The binder covers a stretch near the N-terminus of its target, a MarR family protein. There a short β-strand runs between helical segments, presenting backbone groups for hydrogen bonding among aromatic, aliphatic and charged side chains.

Target sequence: MKRTEGQYVPLPYAQLKSPAWRSLSGAAVKLWLELHGRYNGGNNGRLTLSYAEAAEALGMGKASVQRAYKELMEHGFLALEKEGDWYSRRAHEWRLTTKPMDRARSREAATMDWRDWRSKSQEFRSEPLMDDGPVD

Starting design, a 91-residue minibinder: GEEEDGGEEEGEPTLYIFWDPNGNLFGEVVPAAMLYPSIDMTREQARRRFRRFLRRKRRELSPRRFRIFRRIMRRIFRRRLRRMERRKAAQ

Predicted starting complex, target first:
């Protein structure tokens, strides 16, 4: 079990200026910060925060929490590592993509998935324009 | 090993968000040069610049927030100074 080094979150300007970050809603940013507050240096991939807990902690409706989780996953800031199970009362387990993750025999570097996120405008521009079909 | 202090890139500033003892958030922008000594600097030059930066922040932050800020910044700075010194020795 790793020691907690103190509660802080680094936000490099590269992340803050990225399209992935700048397009996040305020609700998604609040959720991301809350999850970072629960990160202790060794528990990435095992972070838990139920929709109900998040709603209470953040002063948000559960639907807003659900949308914020979806947004963080889509923008590359959060990944679902282990799906929860309602019947066994086991919560979802989350990975912050900006932090390393301990595995059984290795420590994986942060994947930084937000670097690969593209808006609709950028996705359209990054693909060649469709030909109208062969004219020849 | 030890956890990295974050995913910041060398050269760019980083916004650091902290929780104070009351649970409130505060943020401080830290230029990379304050935490990442250049290979051209002596240990003494790097420490002097870092101490000057901390004195400035002491005037800007409450005593409680400054203690949190200083503790974390000193840890980061010392780690980066050791890394830079290892790089000099490996030349």
């Amino acid at each position: 079990m790793k020691r907690t080094e103190g509660q802080y979150v680094p936000l490099p300007y590269a992340q803050l200026k990225s399209p992935a970050w700048r397009s996040l809603s305020g609700a998604a940013v609040k959720l991301w910060l809350e999850l970072h507050g629960r990160y202790n240096g060794g528990n990435n991939g095992r972070l838990t925060l139920s929709y109900a807990e998040a709603a209470e902690a953040l002063g948000m409706g559960k639907a807003s929490v659900q949308r914020a989780y979806k947004e963080l996953m889509e923008h590359g800031f959060l990944a679902l590592e282990k799906e929860g199970d309602w019947y066994s009362r086991r919560a979802h387990e989350w990975r912050l993509t900006t932090k390393p993750m301990d595995r059984a025999r290795s420590r994986e570097a942060a994947t930084m998935d937000w670097r690969d996120w593209r808006s609709k405008s950028q996705e359209f521009r990054s693909e060649p324009l469709m030909d109208d079909g062969p004219v020849d | 090993g030890e956890e990295e202090d974050g995913g910041e890139e060398e050269g760019e500033p980083t916004l650091y968000i902290f929780w104070d003892p009351n649970g409130n958030l505060f943020g401080e922008v830290v230029p990379a040069a304050m935490l990442y000594p250049s290979i051209d600097m002596t240990r003494e030059q790097a420490r002097r610049r870092f101490r000057r930066f901390l004195r400035r922040k002491r005037r800007e932050l409450s005593p409680r927030r400054f203690r949190i800020f200083r503790r974390i910044m000193r840890r980061i700075f010392r780690r980066r100074l050791r890394r830079m010194e290892r790089r000099k020795a490996a030349q």

The structures and all effects on binding come from a prediction model, so they are presumably reasonable guesses rather than measurements.

At the start, the binder's first strand lies alongside the target's, with binder Pro13, Leu15, Ile17 and Trp19 making backbone hydrogen bonds to target Tyr13, Leu11, Val9 and Gln7, respectively. From the binder's second helix, Ile72 rests against target Tyr8 and Arg75 forms a salt bridge with target Glu5. Each candidate mutates the binder and is compared with the baseline, the best design so far.

The first candidate, F18W, is expected to hurt. Tryptophan meets target Tyr8 as phenylalanine did, but its strand neighbour, binder Trp19, loses its backbone hydrogen bond to target Gln7 and its packing against Gln7 and Tyr8. The larger ring probably crowds this end of the strand.

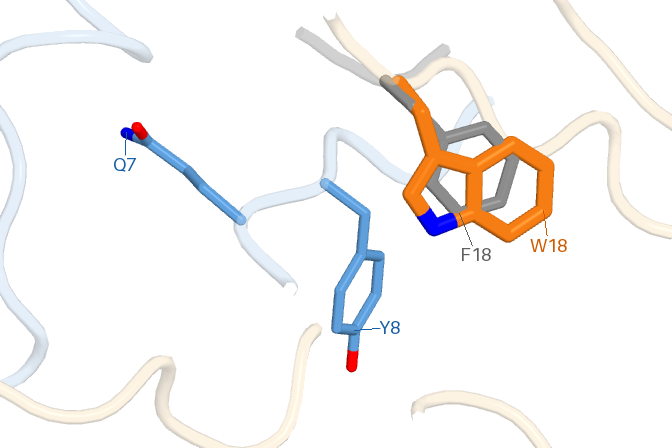
F18W beside target Gln7 and Tyr8, with the old side chain in gray, the new one in orange and target residues in blue. Only one of the repeated predictions is pictured each time, with dashes for its possible hydrogen bonds; only those that persist from model to model count as bonds in the text.

D5E+G6E should make little difference. Neither position in the binder's opening loop had a steady partner, and now binder Glu5 forms a salt bridge with target Arg115 while binder Glu6 stays free. An exposed charge pair may gain little over contact with water, and the baseline stands.

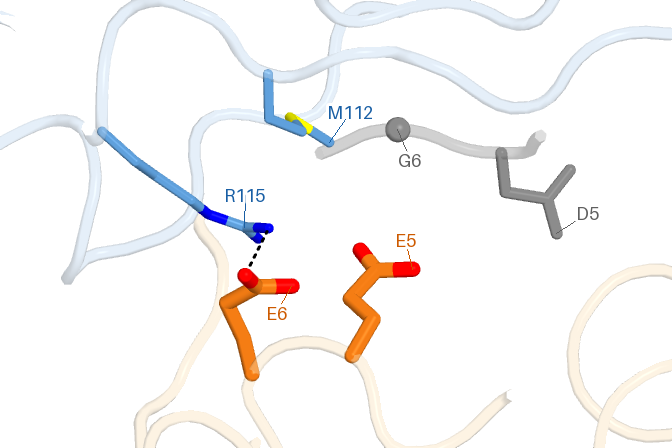
D5E+G6E near target Met112 and Arg115, with the old binder laid onto the new pose.

E8H+I17Y is expected to hurt badly. In the loop, binder His8 grazes target Pro12, where glutamate had no lasting contact. On the strand, binder Tyr17 keeps isoleucine's backbone bond to target Val9 and its contact with Leu11, and also reaches target Leu33. A bulky ring with a polar tip may fit poorly among these aliphatic residues, although the two mutations are not tested apart.

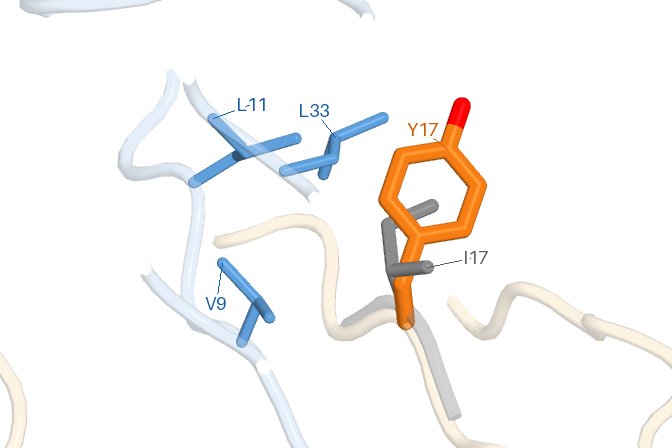
I17Y among target Val9, Leu11 and Leu33.

With I72Y, predicted binding stays about level. The tyrosine on the binder's second helix retains the contact with target Tyr8, leans on target Gly6 and hydrogen-bonds to the backbone of target Glu5 and Gly6. These additions bring no evident benefit, so isoleucine stays.

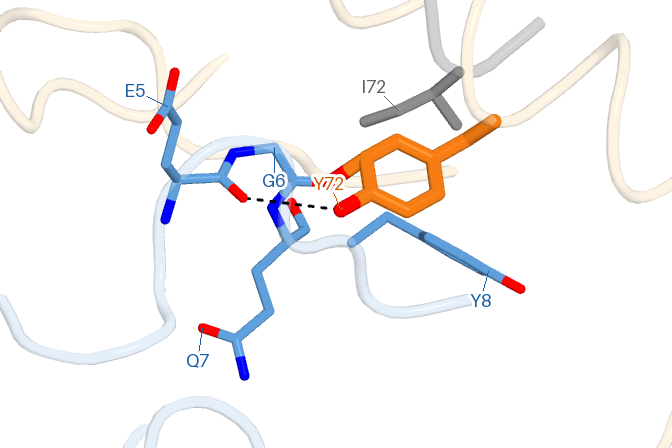
I72Y beside target Glu5, Gly6, Gln7 and Tyr8.

The pair F18M+A33E is expected to help. Binder Met18 only brushes target Gln7 and Tyr8, where phenylalanine sat against Tyr8, and binder loop position 33 has no steady contact before or after. Binder Ile72 now meets target Gly6 and binder Arg75 bonds to that glycine's backbone, while binder Trp19 loses its backbone bond to target Gln7. Flexible methionine may let the helix settle differently, but neither mutation can be credited alone. Both enter the baseline.

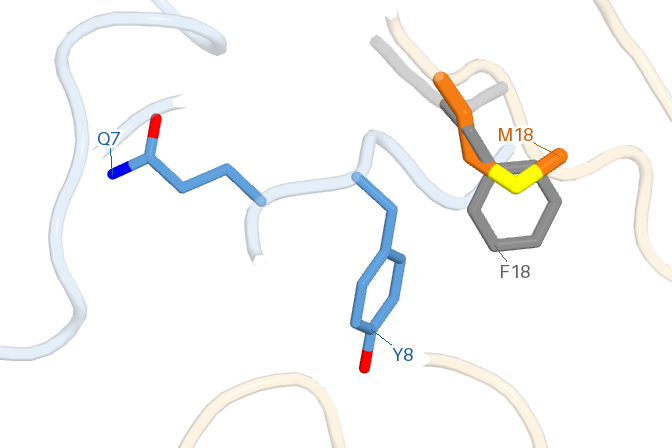
F18M next to target Gln7 and Tyr8.

Y16H is predicted to hurt. On the binder's strand, Tyr16 spans target Tyr8 and Pro10, whereas histidine reaches only Tyr8. Aromatic rings sit well against proline, and losing that pairing plausibly outweighs a new contact between binder Arg75 and target Gly6.

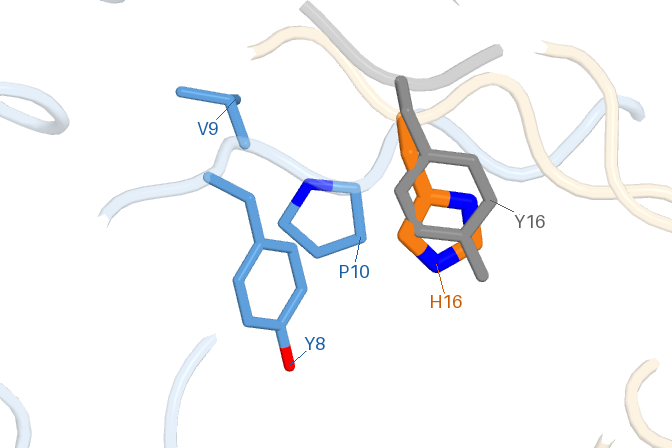
Y16H alongside target Tyr8, Val9 and Pro10.

R75Y is expected to help, and it joins the baseline. Arginine's hydrogen bond to the backbone of target Gly6 gives way to a ring lying against target Thr4 and Glu5, and the pose shifts. Binder Met18 settles against target Tyr8, binder Arg71 trades a salt bridge with target Glu5 for a hydrogen bond to Gln7, and binder Ile72 moves from target Gly6 to Gln7. Binder Leu15 loses touch with target Leu16. The broad ring seems to offer the target's N-terminal helix a better resting surface.

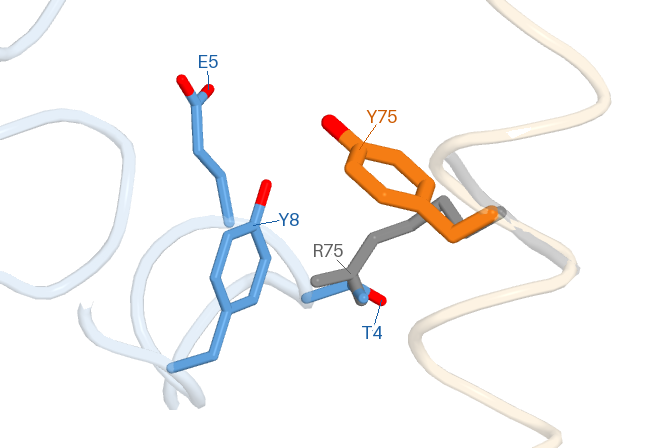
R75Y with target Thr4, Glu5 and Tyr8, the old binder superimposed on the new pose.

No real change is expected from E2A. Binder Glu2 only skims target Ala109 and alanine has no steady partner, so this tip of the loop appears to contribute little. The mutation is not kept.

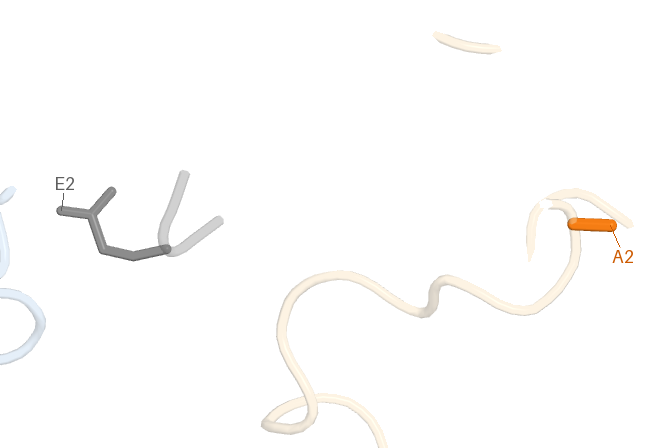
E2A with the old binder laid onto the new pose and no target residue near enough to draw.

W19S should hurt, according to the prediction. At the end of the binder's strand, Trp19 stretches across target Gln7, Val9 and Gly37, while serine manages only a glancing contact with Gln7. The small polar side chain presumably leaves that patch uncovered.

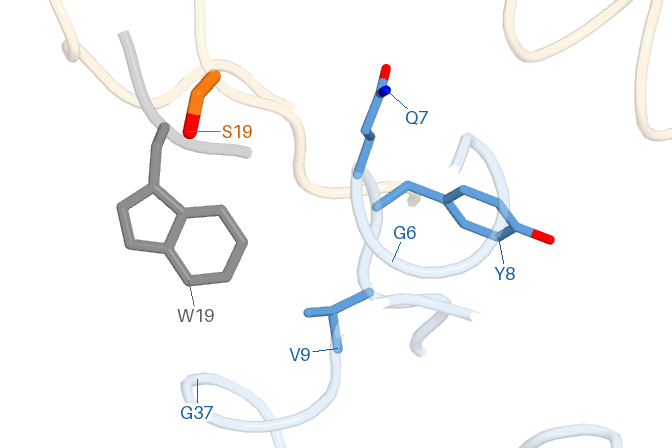
W19S near target Gln7, Tyr8, Val9 and Gly37.

I17L is expected to help and is carried forward. Both side chains sit against target Leu11, and the backbone bond to target Val9 persists, so the contacts do not explain the gain. Leucine branches farther from the backbone and may simply fit this hydrophobic spot more comfortably than isoleucine or the larger tyrosine.

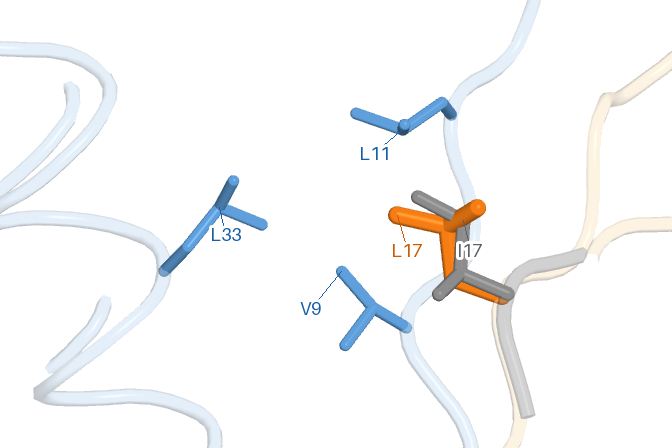
I17L among target Val9, Leu11 and Leu33.

For E9P, the expected effect is negligible. Binder Glu9, which paired with target Arg115 in the starting design, has no steady contact in this baseline. Proline gives the loop a contact with target Ala14, but is not adopted.

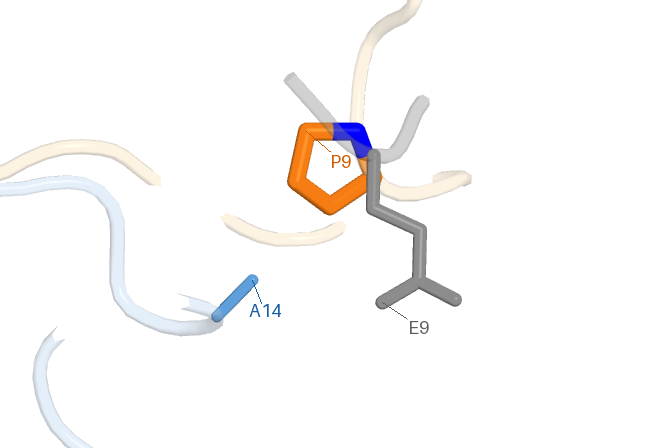
E9P beside target Ala14.

E9F, at the same position, is expected neither to help nor to hurt. Unlike the free glutamate, phenylalanine nestles among target Pro12, Ala14, Met112 and Trp114. The cost of ordering a flexible loop may cancel what either this ring or proline gains, and glutamate remains.

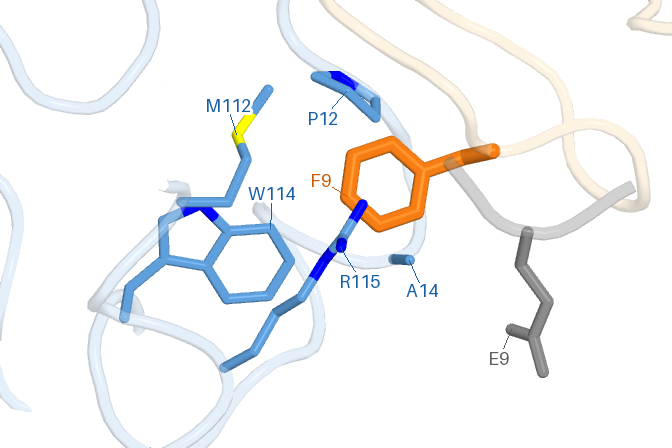
E9F with target Pro12, Ala14, Met112, Trp114 and Arg115.

I72V leaves predicted binding much as it was. The shorter side chain lets go of target Gln7 but still meets Tyr8, which suggests that Tyr8 is this position's more important partner. The baseline keeps isoleucine.

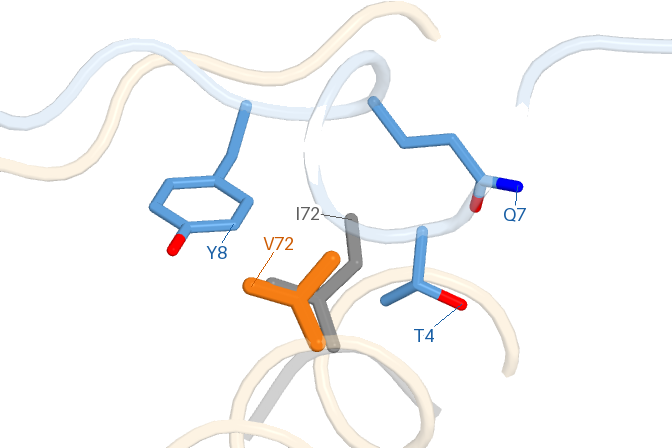
I72V near target Thr4, Gln7 and Tyr8.

Y75E is expected to hurt. In the current baseline, binder Tyr75 lies against target Thr4, Glu5 and Tyr8 and also hydrogen-bonds to Glu5. Glutamate holds on to Thr4 alone, and the pose shifts. Loss of the ring's surface is a likely cause, perhaps compounded by repulsion from target Glu5.

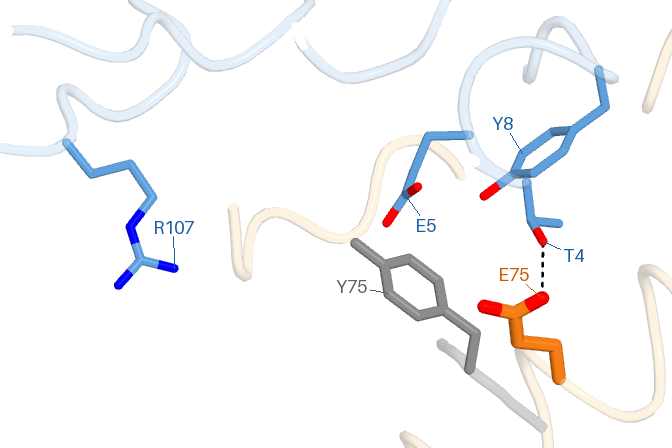
Y75E with target Thr4, Glu5, Tyr8 and Arg107.

I76V is predicted to be roughly neutral and is set aside. Either side chain on the binder's second helix touches target Tyr8, so the extra carbon seems dispensable. Binder Glu9 also picks up a contact with target Ala14.

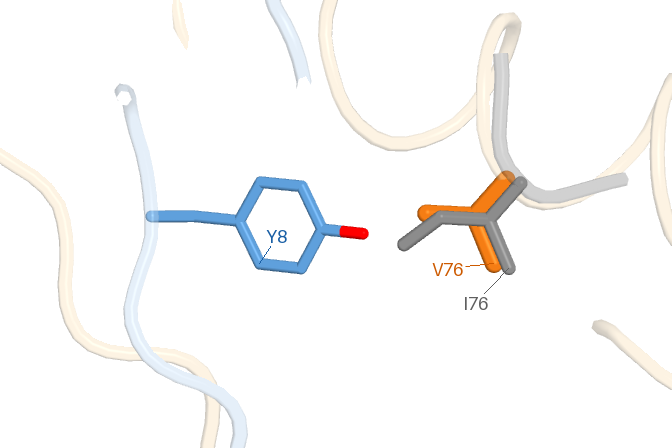
I76V beside target Tyr8.

I72K is expected to hurt a great deal. Lysine still meets target Gln7 and Tyr8, but binder Arg71 loses its hydrogen bond to Gln7, and binder Tyr75 loses both its contact with target Thr4 and its bond to target Glu5. Since smaller valine and larger tyrosine are tolerated here, charge in a partly buried spot is a likelier culprit than size.

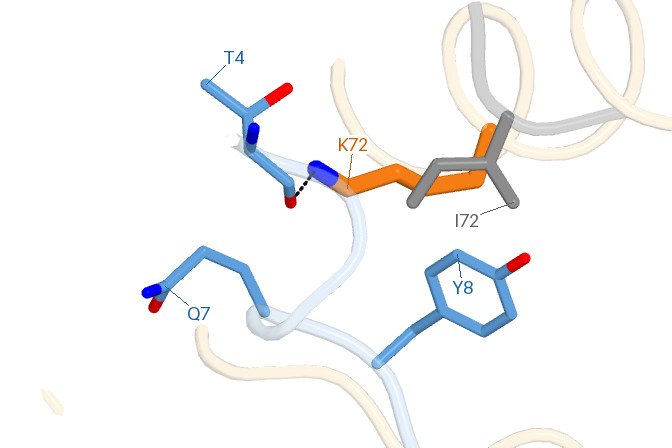
I72K near target Thr4, Gln7 and Tyr8.

Together, L17I+Y75K are predicted to hurt severely. Binder Ile17 keeps leucine's contacts with target Val9 and Leu11, whereas binder Lys75 gives up tyrosine's hold on target Thr4, Glu5 and Tyr8 and merely grazes target Gly6. As the pose shifts, binder Arg71 and Ile72 release target Gln7, and binder Glu12 loses its salt bridge with target Lys17. New contacts from binder Trp19 to target Arg3 and from binder Ile72 to target Gly6 do not compensate. Each mutation removes a residue favored earlier, so both probably contribute.

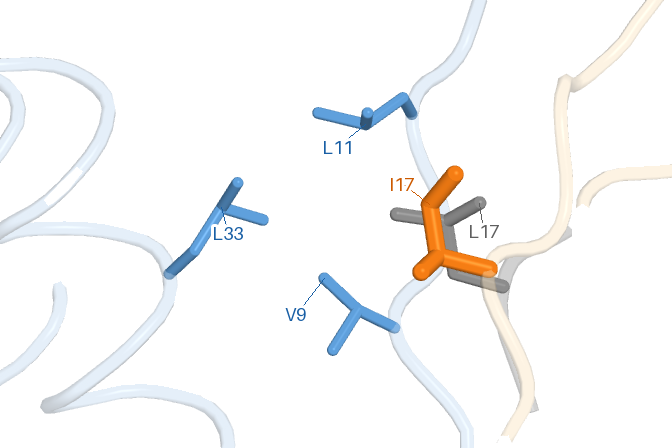
L17I among target Val9, Leu11 and Leu33.

The best design overall carries I17L+F18M+A33E+R75Y, and its predicted binding is far better than that of the start, with a confidently modelled interface.

Final sequence: GEEEDGGEEEGEPTLYLMWDPNGNLFGEVVPAEMLYPSIDMTREQARRRFRRFLRRKRRELSPRRFRIFRRIMRYIFRRRLRRMERRKAAQ

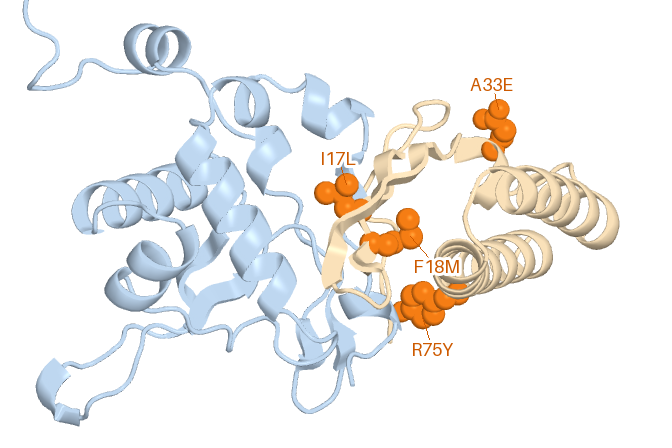
The whole final complex, with the target in pale blue, the binder in pale orange and side chains that differ from the start as orange spheres.

The predictions favor a binder that pairs its backbone with target Val9, Leu11 and Tyr13 and covers the surrounding side chains. On the binder's strand, that means tyrosine at 16 to span target Tyr8 and Pro10, leucine at 17 against target Leu11, and tryptophan at 19 across target Gln7, Val9 and Gly37. Methionine suits binder position 18, though its benefit is seen only together with A33E. On the binder's second helix, they favor uncharged, largely hydrophobic side chains at 72 and 76 around target Tyr8, and tyrosine at 75 against target Thr4, Glu5 and Tyr8.

Extra contacts from the binder's opening loop are expected to add little. The changes to avoid in the binder are smaller polar residues at 16 or 19, tryptophan at 18, probably tyrosine at 17, lysine at 72, and a charged side chain in place of the ring at 75.